Q: An arginine in a loop of the target, an SH3 domain-containing protein from an unclassified Sarcina, meets both chains of this antibody Fv.

The target sequence is: MSEFENNENIINDEELDEVAGGRGSSHHWKTVTCHVQRGYLALRSAPAYKRENELDQIYNGHQFKIRPDKRSGAYVWSKYHGIEGWTNSNYSR

The starting Fv is: VH: QVQLQESGPGLVKPSETLSLTCTVSGGSFKGYENSWIRQPPGKGLEWIGYIDGIGITNYNPSLKSRVTISVDTAKNQFSLNLNSVTAADTAVYYCARTYFSEGDDNGFVVKDMVWGQGTPVTVSS VL: DIVMTQSPLSLPVTPGEPASMSCRSSQSLVDSNGNTYLDWYLQKPGQSPQLLIYLASKRASGVSDRFSGSGSGTNFTLKISRVEAEDVGVYYCMQLSPNSDTFGPGTKVDIK

Modelled complex:
Amino acid sequence: MSEFENNENIINDEELDEVAGGRGSSHHWKTVTCHVQRGYLALRSAPAYKRENELDQIYNGHQFKIRPDKRSGAYVWSKYHGIEGWTNSNYSR
Amino acid sequence: QVQLQESGPGLVKPSETLSLTCTVSGGSFKGYENSWIRQPPGKGLEWIGYIDGIGITNYNPSLKSRVTISVDTAKNQFSLNLNSVTAADTAVYYCARTYFSEGDDNGFVVKDMVWGQGTPVTVSS
Amino acid sequence: DIVMTQSPLSLPVTPGEPASMSCRSSQSLVDSNGNTYLDWYLQKPGQSPQLLIYLASKRASGVSDRFSGSGSGTNFTLKISRVEAEDVGVYYCMQLSPNSDTFGPGTKVDIK
């Protein structure tokens, strides 16, 4: 049972991507894969469909990060290529 | 307003390569599927293939061995090469640009298209 | 390979009356999110094709609400609630699989 002390501090990488050197709080980032049959999944500046709010385009099979705890409707807070924004969660898993 | 214009020779000899270019004005390639479609005289539409915004191509299996679609982003153009043509390749050739993005607020995809006017190509000796 | 069929191949119409045509695919066109990848195009005489309907039922930008699409799975219908002379042309359905597209043979609509 002595090894449990060290294991209590082990947290998976998805939950601690930015703990070291960051602010004082943990962010629960999860790696997901884009799944679209055609076209792309937009990274958006607001949690709504608008053609003018696209920050970037995520193609099928490409990976990115989401905050499962930060949502607005179908949209989830996401990070792709160093840019943060909203993606429609129906098209990632 | 985005416009597409096909250009290239209207007459190509059998066994040679058909080369066409689509010039996009008033817009860009990023975020689009860029397609070629053809229509033999008096016949229906046939999809040739497309190239997406990151350069991945998809071709009609019946043409795949002879087709290359490519882009020149500096010139805002995409092109079709069809090798080893025969009289069966005589058609009007269209280019098209498709906006295809993940869903509206209900989670369904959104689609929009622009077509070129078409360019007739005859394959003849 | 997905085979697309359309019926009728020729459809004479009378202005002011409704018209209907059908399209079938050899396989289901529905993805895991409920999108049905079926388009309808109109090619008027001497013109490029234009998108009328996408996702089986959504009207493309600028398309009259006289046009409606329906269907799911493998059977699809395009309806014109009130035919106008400008509706003459060939109507094509098209399936969009992940890696290829296939047009149907077309329904030619002419004024009777």

What surrounds that arginine?

A: Target Arg38 forms salt bridges with heavy Glu33 and light Asp101, while CDR-H3 runs along target Tyr40 to Arg44. All structures and binding changes here are computed predictions, not measurements. Numbering is sequential along each chain, and residues not marked heavy or light are the target's. Each mutant is built on the baseline, the best design so far.

Q: How does heavy Gly103→Tyr/light Leu96→Tyr rank against the baseline?

A: Far below it, as predicted. In CDR-H3, a glycine that only brushes the target becomes a ring against Val36, Arg38 and Tyr91. The backbone hydrogen bond of light 96, in CDR-L3, moves from Gln37 to Arg38. Hydrogen bonds to Gly39, Tyr40 and Glu54 disappear elsewhere, suggesting that added bulk unseats the neighbours.

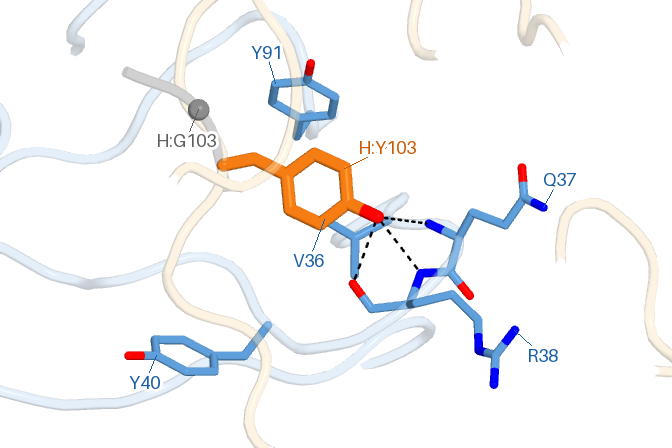
Heavy Gly103→Tyr, old side chain gray and new orange, with target Val36, Gln37, Arg38, Tyr40 and Tyr91 in blue. Only one of the repeated predictions is pictured each time, with dashes for its possible hydrogen bonds; some don't hold up in repeat predictions, and the text doesn't count them.

Q: Does heavy Tyr50→Trp/light Leu96→Tyr weaken or strengthen binding?

A: Neither; predicted binding is steady. Heavy 50, in CDR-H2, still rests on Arg38 but loses its hydrogen bond, and light Tyr96 hardly reaches that arginine. Since light Tyr96 is tolerated here, heavy Tyr103 is the likelier cause of the previous loss.

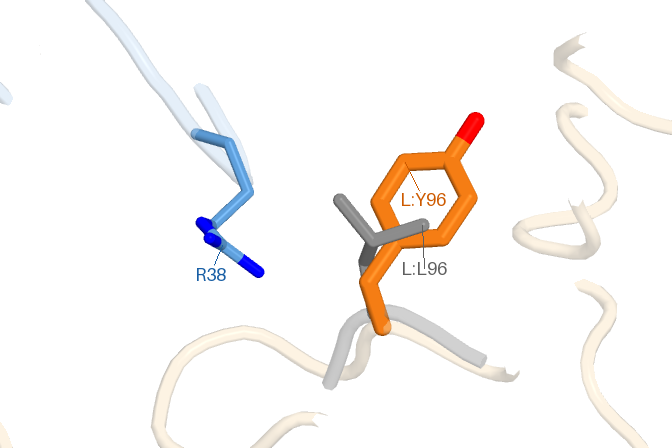
Light Leu96→Tyr beside target Arg38.

Q: Would the Fv bind better or worse after heavy Gly53→Arg/heavy Asp104→Gln?

A: Far worse, the prediction says. Both original residues make little contact. Heavy Arg53 now lies against Tyr59, and the pose shifts, with heavy Gln104 taking over the backbone bond to Tyr40 from heavy Phe100. The rearranged CDR-H3 apparently fits less well.

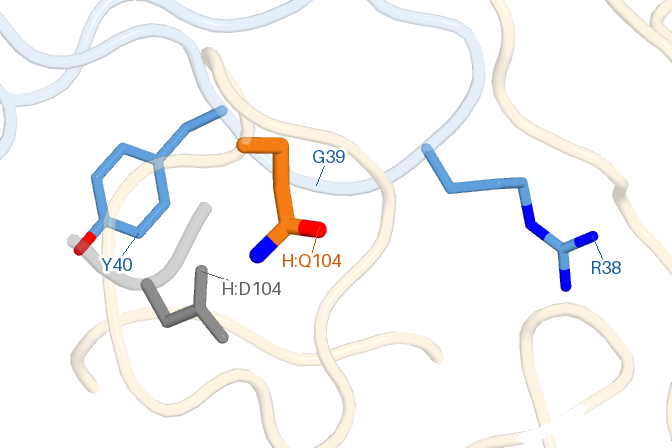
Heavy Asp104→Gln with target Arg38, Gly39 and Tyr40, the old binder overlaid on the new pose.

Q: Does heavy Gly31→Thr/heavy Glu102→Lys bind more tightly or more loosely?

A: Much more loosely in the prediction, which yields no reliable pose and so no new contacts to read. Heavy Gly31, in CDR-H1, is peripheral, whereas heavy Glu102 forms a salt bridge with Arg44. A lysine there could plausibly be repelled.

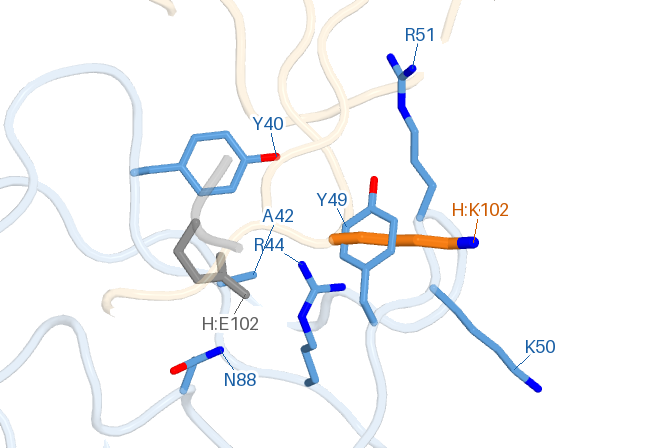
Heavy Glu102→Lys overlaid on the earlier design's pose, near target Tyr40, Ala42, Arg44 and Arg51.

Q: If we make heavy Tyr50→Trp/heavy Gly53→Gln, do we lose affinity?

A: Yes, predicted affinity falls. Heavy Gln53 gains a hydrogen bond to Tyr59, but heavy 50 loses its own to Arg38, and links to Gly39, Tyr40 and Arg51 break. The tryptophan is tolerated in another pairing, so suspicion falls on replacing the CDR-H2 glycine.

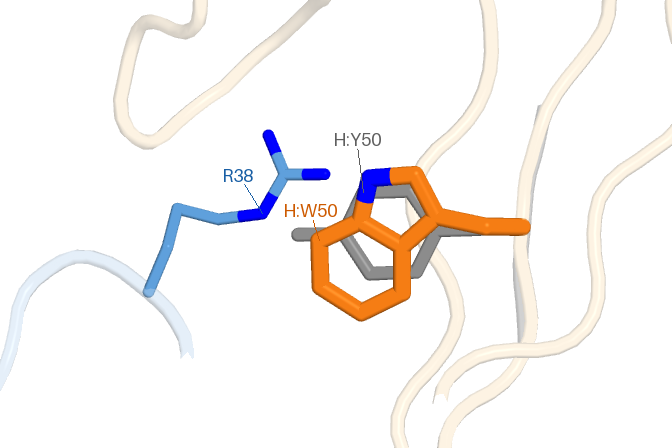
Heavy Tyr50→Trp with target Arg38, the old binder overlaid on the new pose.

Q: Where does heavy Asp52→Ser/light Asp101→Trp rank?

A: Far below the baseline in predicted binding. Heavy Ser52 and heavy Ile56 settle against Tyr59, but light 101 gives up its salt bridge with Arg38 and finds no lasting contact. Extra CDR-H2 packing seems a poor trade for that charge pair.

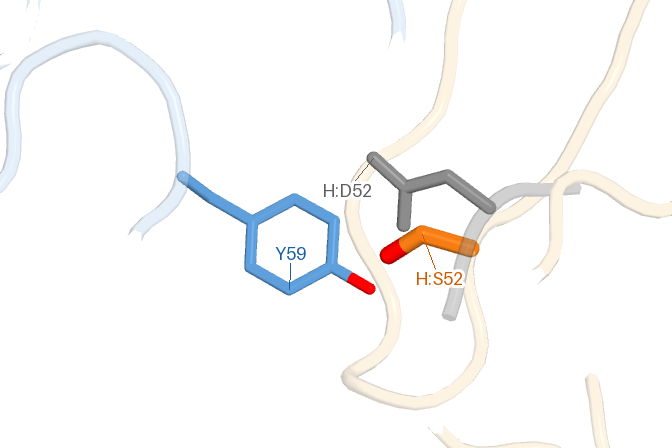
Heavy Asp52→Ser beside target Tyr59.

Q: Does heavy Glu33→Trp/heavy Asp105→Leu strengthen or weaken binding?

A: It weakens modelled binding. The CDR-H1 tryptophan covers Arg38 and Gly39 without the glutamate's salt bridge or hydrogen bond. Heavy 105 goes from no stable contact to grazing Asn90. Again, Arg38 appears to prefer an acid to a ring.

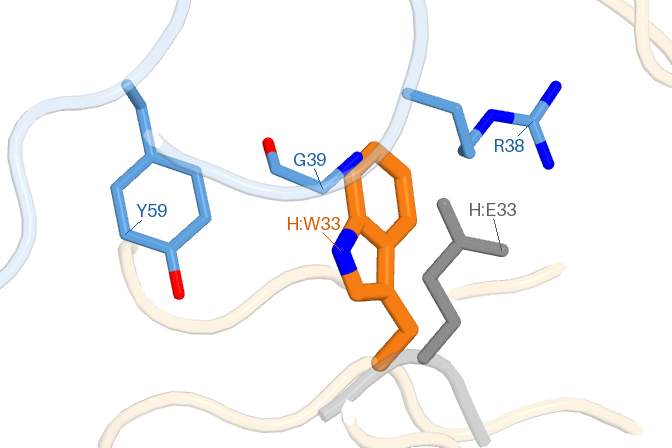
Heavy Glu33→Trp with target Arg38, Gly39 and Tyr59.

Q: Is binding better or worse after heavy Ser101→Thr/heavy Glu102→Asp?

A: Better, by prediction, and this becomes the baseline. Heavy Thr101 stays against Tyr40 and hydrogen-bonds to its backbone. Heavy Asp102 drops the glutamate's backbone bond to Tyr40 but keeps the Arg44 salt bridge, adding a backbone bond to Arg44 and packing against Asn88. Heavy Gly103 also bonds to Tyr75. A shorter acid may draw the loop closer, though either replacement could be responsible.

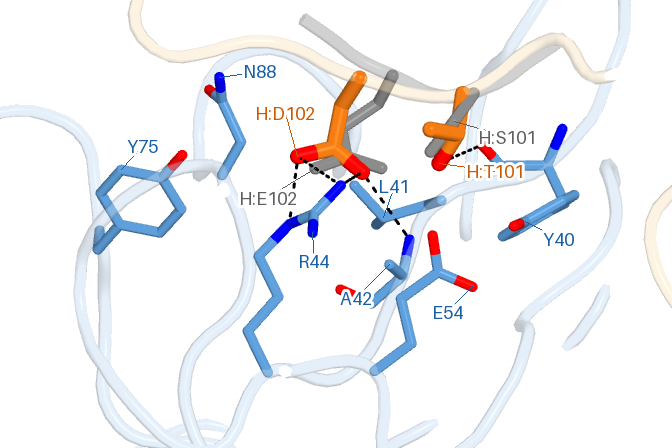
Heavy Ser101→Thr/heavy Glu102→Asp with target Tyr40, Leu41, Ala42, Arg44, Tyr75 and Asn88.

Q: Does heavy Gly103→Arg/light Asp31→Ser hold the target more tightly or more loosely?

A: Far more loosely is the prediction, with no trustworthy pose. In the baseline, light Asp31 only skims Gln37, while the heavy Gly103 backbone bonds to Tyr75 and Asn88. As with tyrosine, a large side chain there may distort the loop.

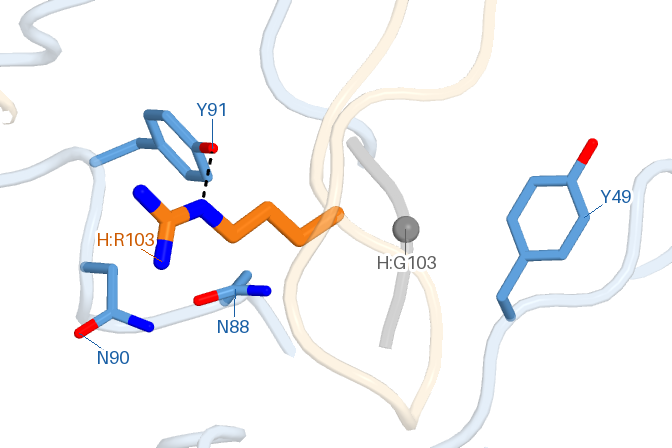
Heavy Gly103→Arg with target Tyr49, Asn88, Asn90 and Tyr91.

Q: Does heavy Asp102→Leu/light Pro98→Phe cost affinity?

A: Yes, computed affinity falls steeply. Leucine lies against Val36 and Tyr91 but cannot pair with the charge of Arg44. The phenylalanine loses most of the proline's contact with Gln37, and light Leu96 loses its bond there too. Both losses may matter.

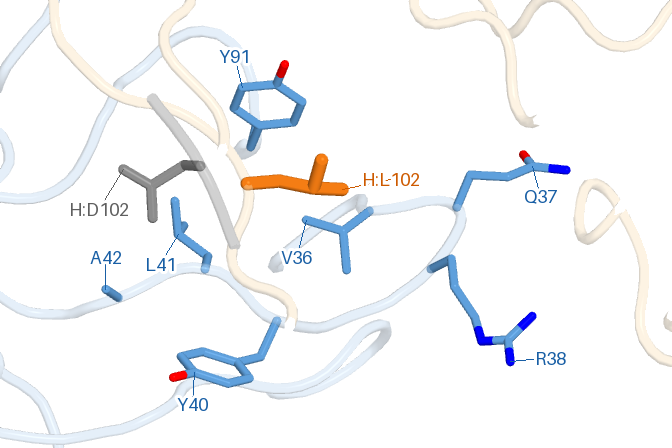
Heavy Asp102→Leu with target Val36, Tyr40, Leu41, Ala42 and Tyr91.

Q: How should heavy Tyr32→Trp/heavy Val109→Ala be ranked?

A: Level with the baseline in the prediction, so it is not kept. Either ring at heavy 32 makes only glancing contact here. Heavy 109 goes from resting on Tyr49 to scarcely reaching Tyr91, and the contacts do not explain why that costs so little.

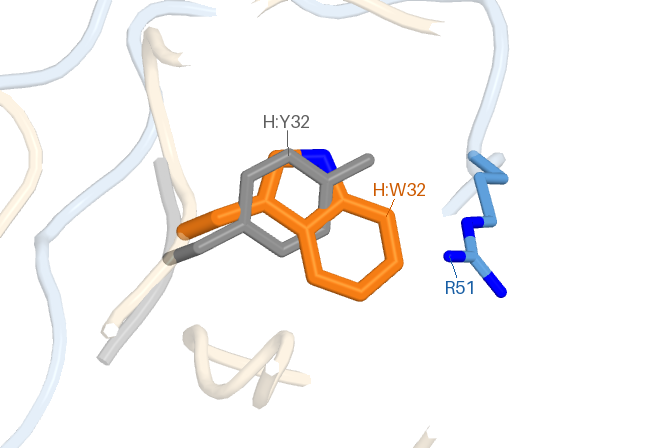
Heavy Tyr32→Trp beside target Arg51.

Q: Does heavy Phe100→Ile/light Ser97→Gly weaken or strengthen binding?

A: It strengthens predicted binding, and both replacements join the baseline. Isoleucine keeps the backbone bond to Tyr40 and fits against Gly39 as well as Arg38. Light 97, previously hardly in contact, now bonds to Arg38 through its backbone, perhaps thanks to glycine's flexibility. Their contributions cannot be separated.

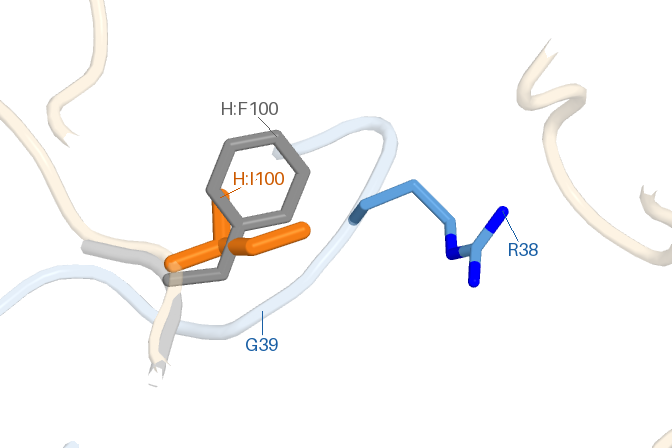
Heavy Phe100→Ile with target Arg38 and Gly39.

Q: Would heavy Asp104→Pro/heavy Val109→Met bind better or worse?

A: Better, as modelled, making it the baseline. Proline exchanges a backbone bond to Asn88 for packing against Tyr49, and may stiffen CDR-H3. Methionine, longer than valine, reaches Val36 while staying on Tyr91 and adding a backbone bond to it. Nonpolar side chains plausibly suit these surfaces. Elsewhere, heavy Asn106 replaces light Asn33 in bonding to Asn90, light Ser32 bonds to Arg93, and the Tyr75 bond goes.

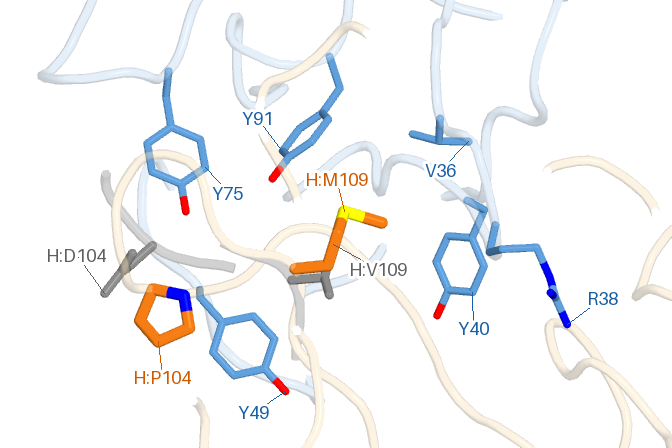
Heavy Asp104→Pro/heavy Val109→Met with target Val36, Tyr49, Tyr75 and Tyr91.

Q: Is binding tighter or looser with light Asp31→Arg/light Tyr37→Gln?

A: Looser, according to the prediction. Within CDR-L1, light 31 touches target Gln37 either way, but light 37 loses the ring that lies across target Gln37 and Arg38. Hydrogen bonds to Tyr49 and Arg93 also go. Lost packing or added positive charge near the target's arginines could be to blame.

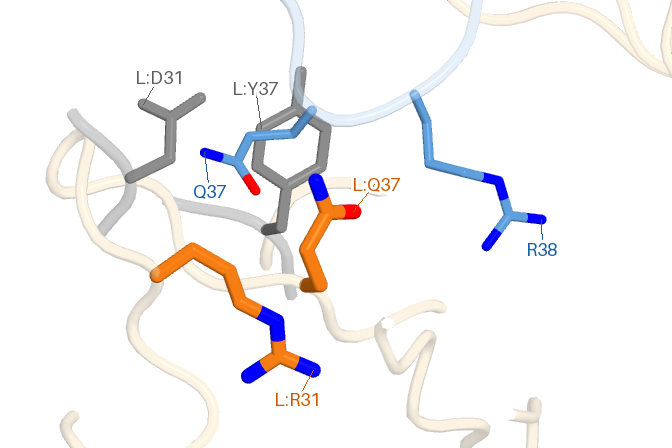
Light Asp31→Arg/light Tyr37→Gln with target Gln37 and Arg38.

Q: If we make heavy Tyr99→Phe/heavy Ile100→Leu, do we lose affinity?

A: No, affinity is expected to hold, and the baseline stays. Leucine reproduces the isoleucine's contacts. Phenylalanine remains against Arg51 without the hydroxyl's bonds to Tyr49 and Glu54, which may be dispensable or offset by new contacts to Arg38.

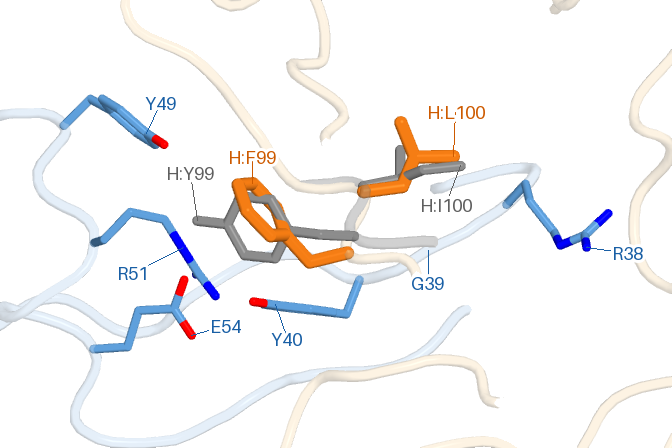
Heavy Tyr99→Phe/heavy Ile100→Leu with target Arg38, Gly39, Tyr40, Tyr49, Arg51 and Glu54.

Q: Which design is best overall?

A: The one carrying heavy Phe100→Ile/heavy Ser101→Thr/heavy Glu102→Asp/heavy Asp104→Pro/heavy Val109→Met/light Ser97→Gly. It is predicted to bind far better than the starting Fv, with a confidently modelled interface.

Its sequence is: VH: QVQLQESGPGLVKPSETLSLTCTVSGGSFKGYENSWIRQPPGKGLEWIGYIDGIGITNYNPSLKSRVTISVDTAKNQFSLNLNSVTAADTAVYYCARTYITDGPDNGFMVKDMVWGQGTPVTVSS VL: DIVMTQSPLSLPVTPGEPASMSCRSSQSLVDSNGNTYLDWYLQKPGQSPQLLIYLASKRASGVSDRFSGSGSGTNFTLKISRVEAEDVGVYYCMQLGPNSDTFGPGTKVDIK

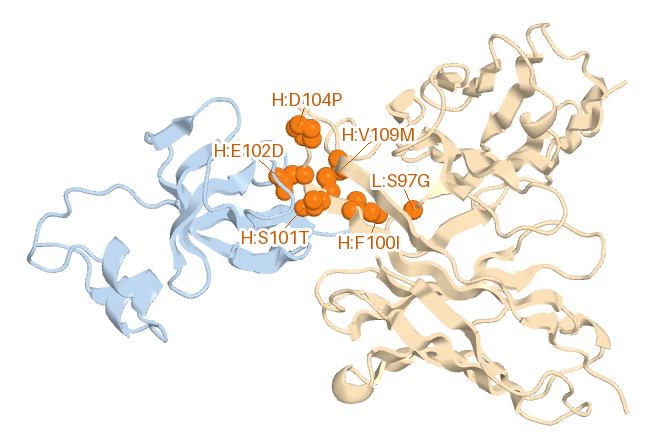
The whole final complex, target pale blue and binder pale orange, with side chains that differ from the start as orange spheres.

Q: What does this target want from a binder?

A: The predictions favor acids facing its arginines: heavy Glu33 and light Asp101 at Arg38, and heavy Asp102 at Arg44. Around target Gln37 and Arg38, they favor keeping light Tyr37 and light Pro98, with glycine at light 97. In CDR-H3 they favor a ring at heavy 99 against Arg51, a branched aliphatic residue at heavy 100 and threonine at heavy 101 along Tyr40, proline at heavy 104 against Tyr49, and methionine at heavy 109 against Val36 and Tyr91.

They disfavor removing those acids or putting large side chains at heavy Gly53 and heavy Gly103, where new contacts can come at the expense of the existing backbone pairing with Tyr40. Because the replacements come in pairs, each single-position preference remains an inference.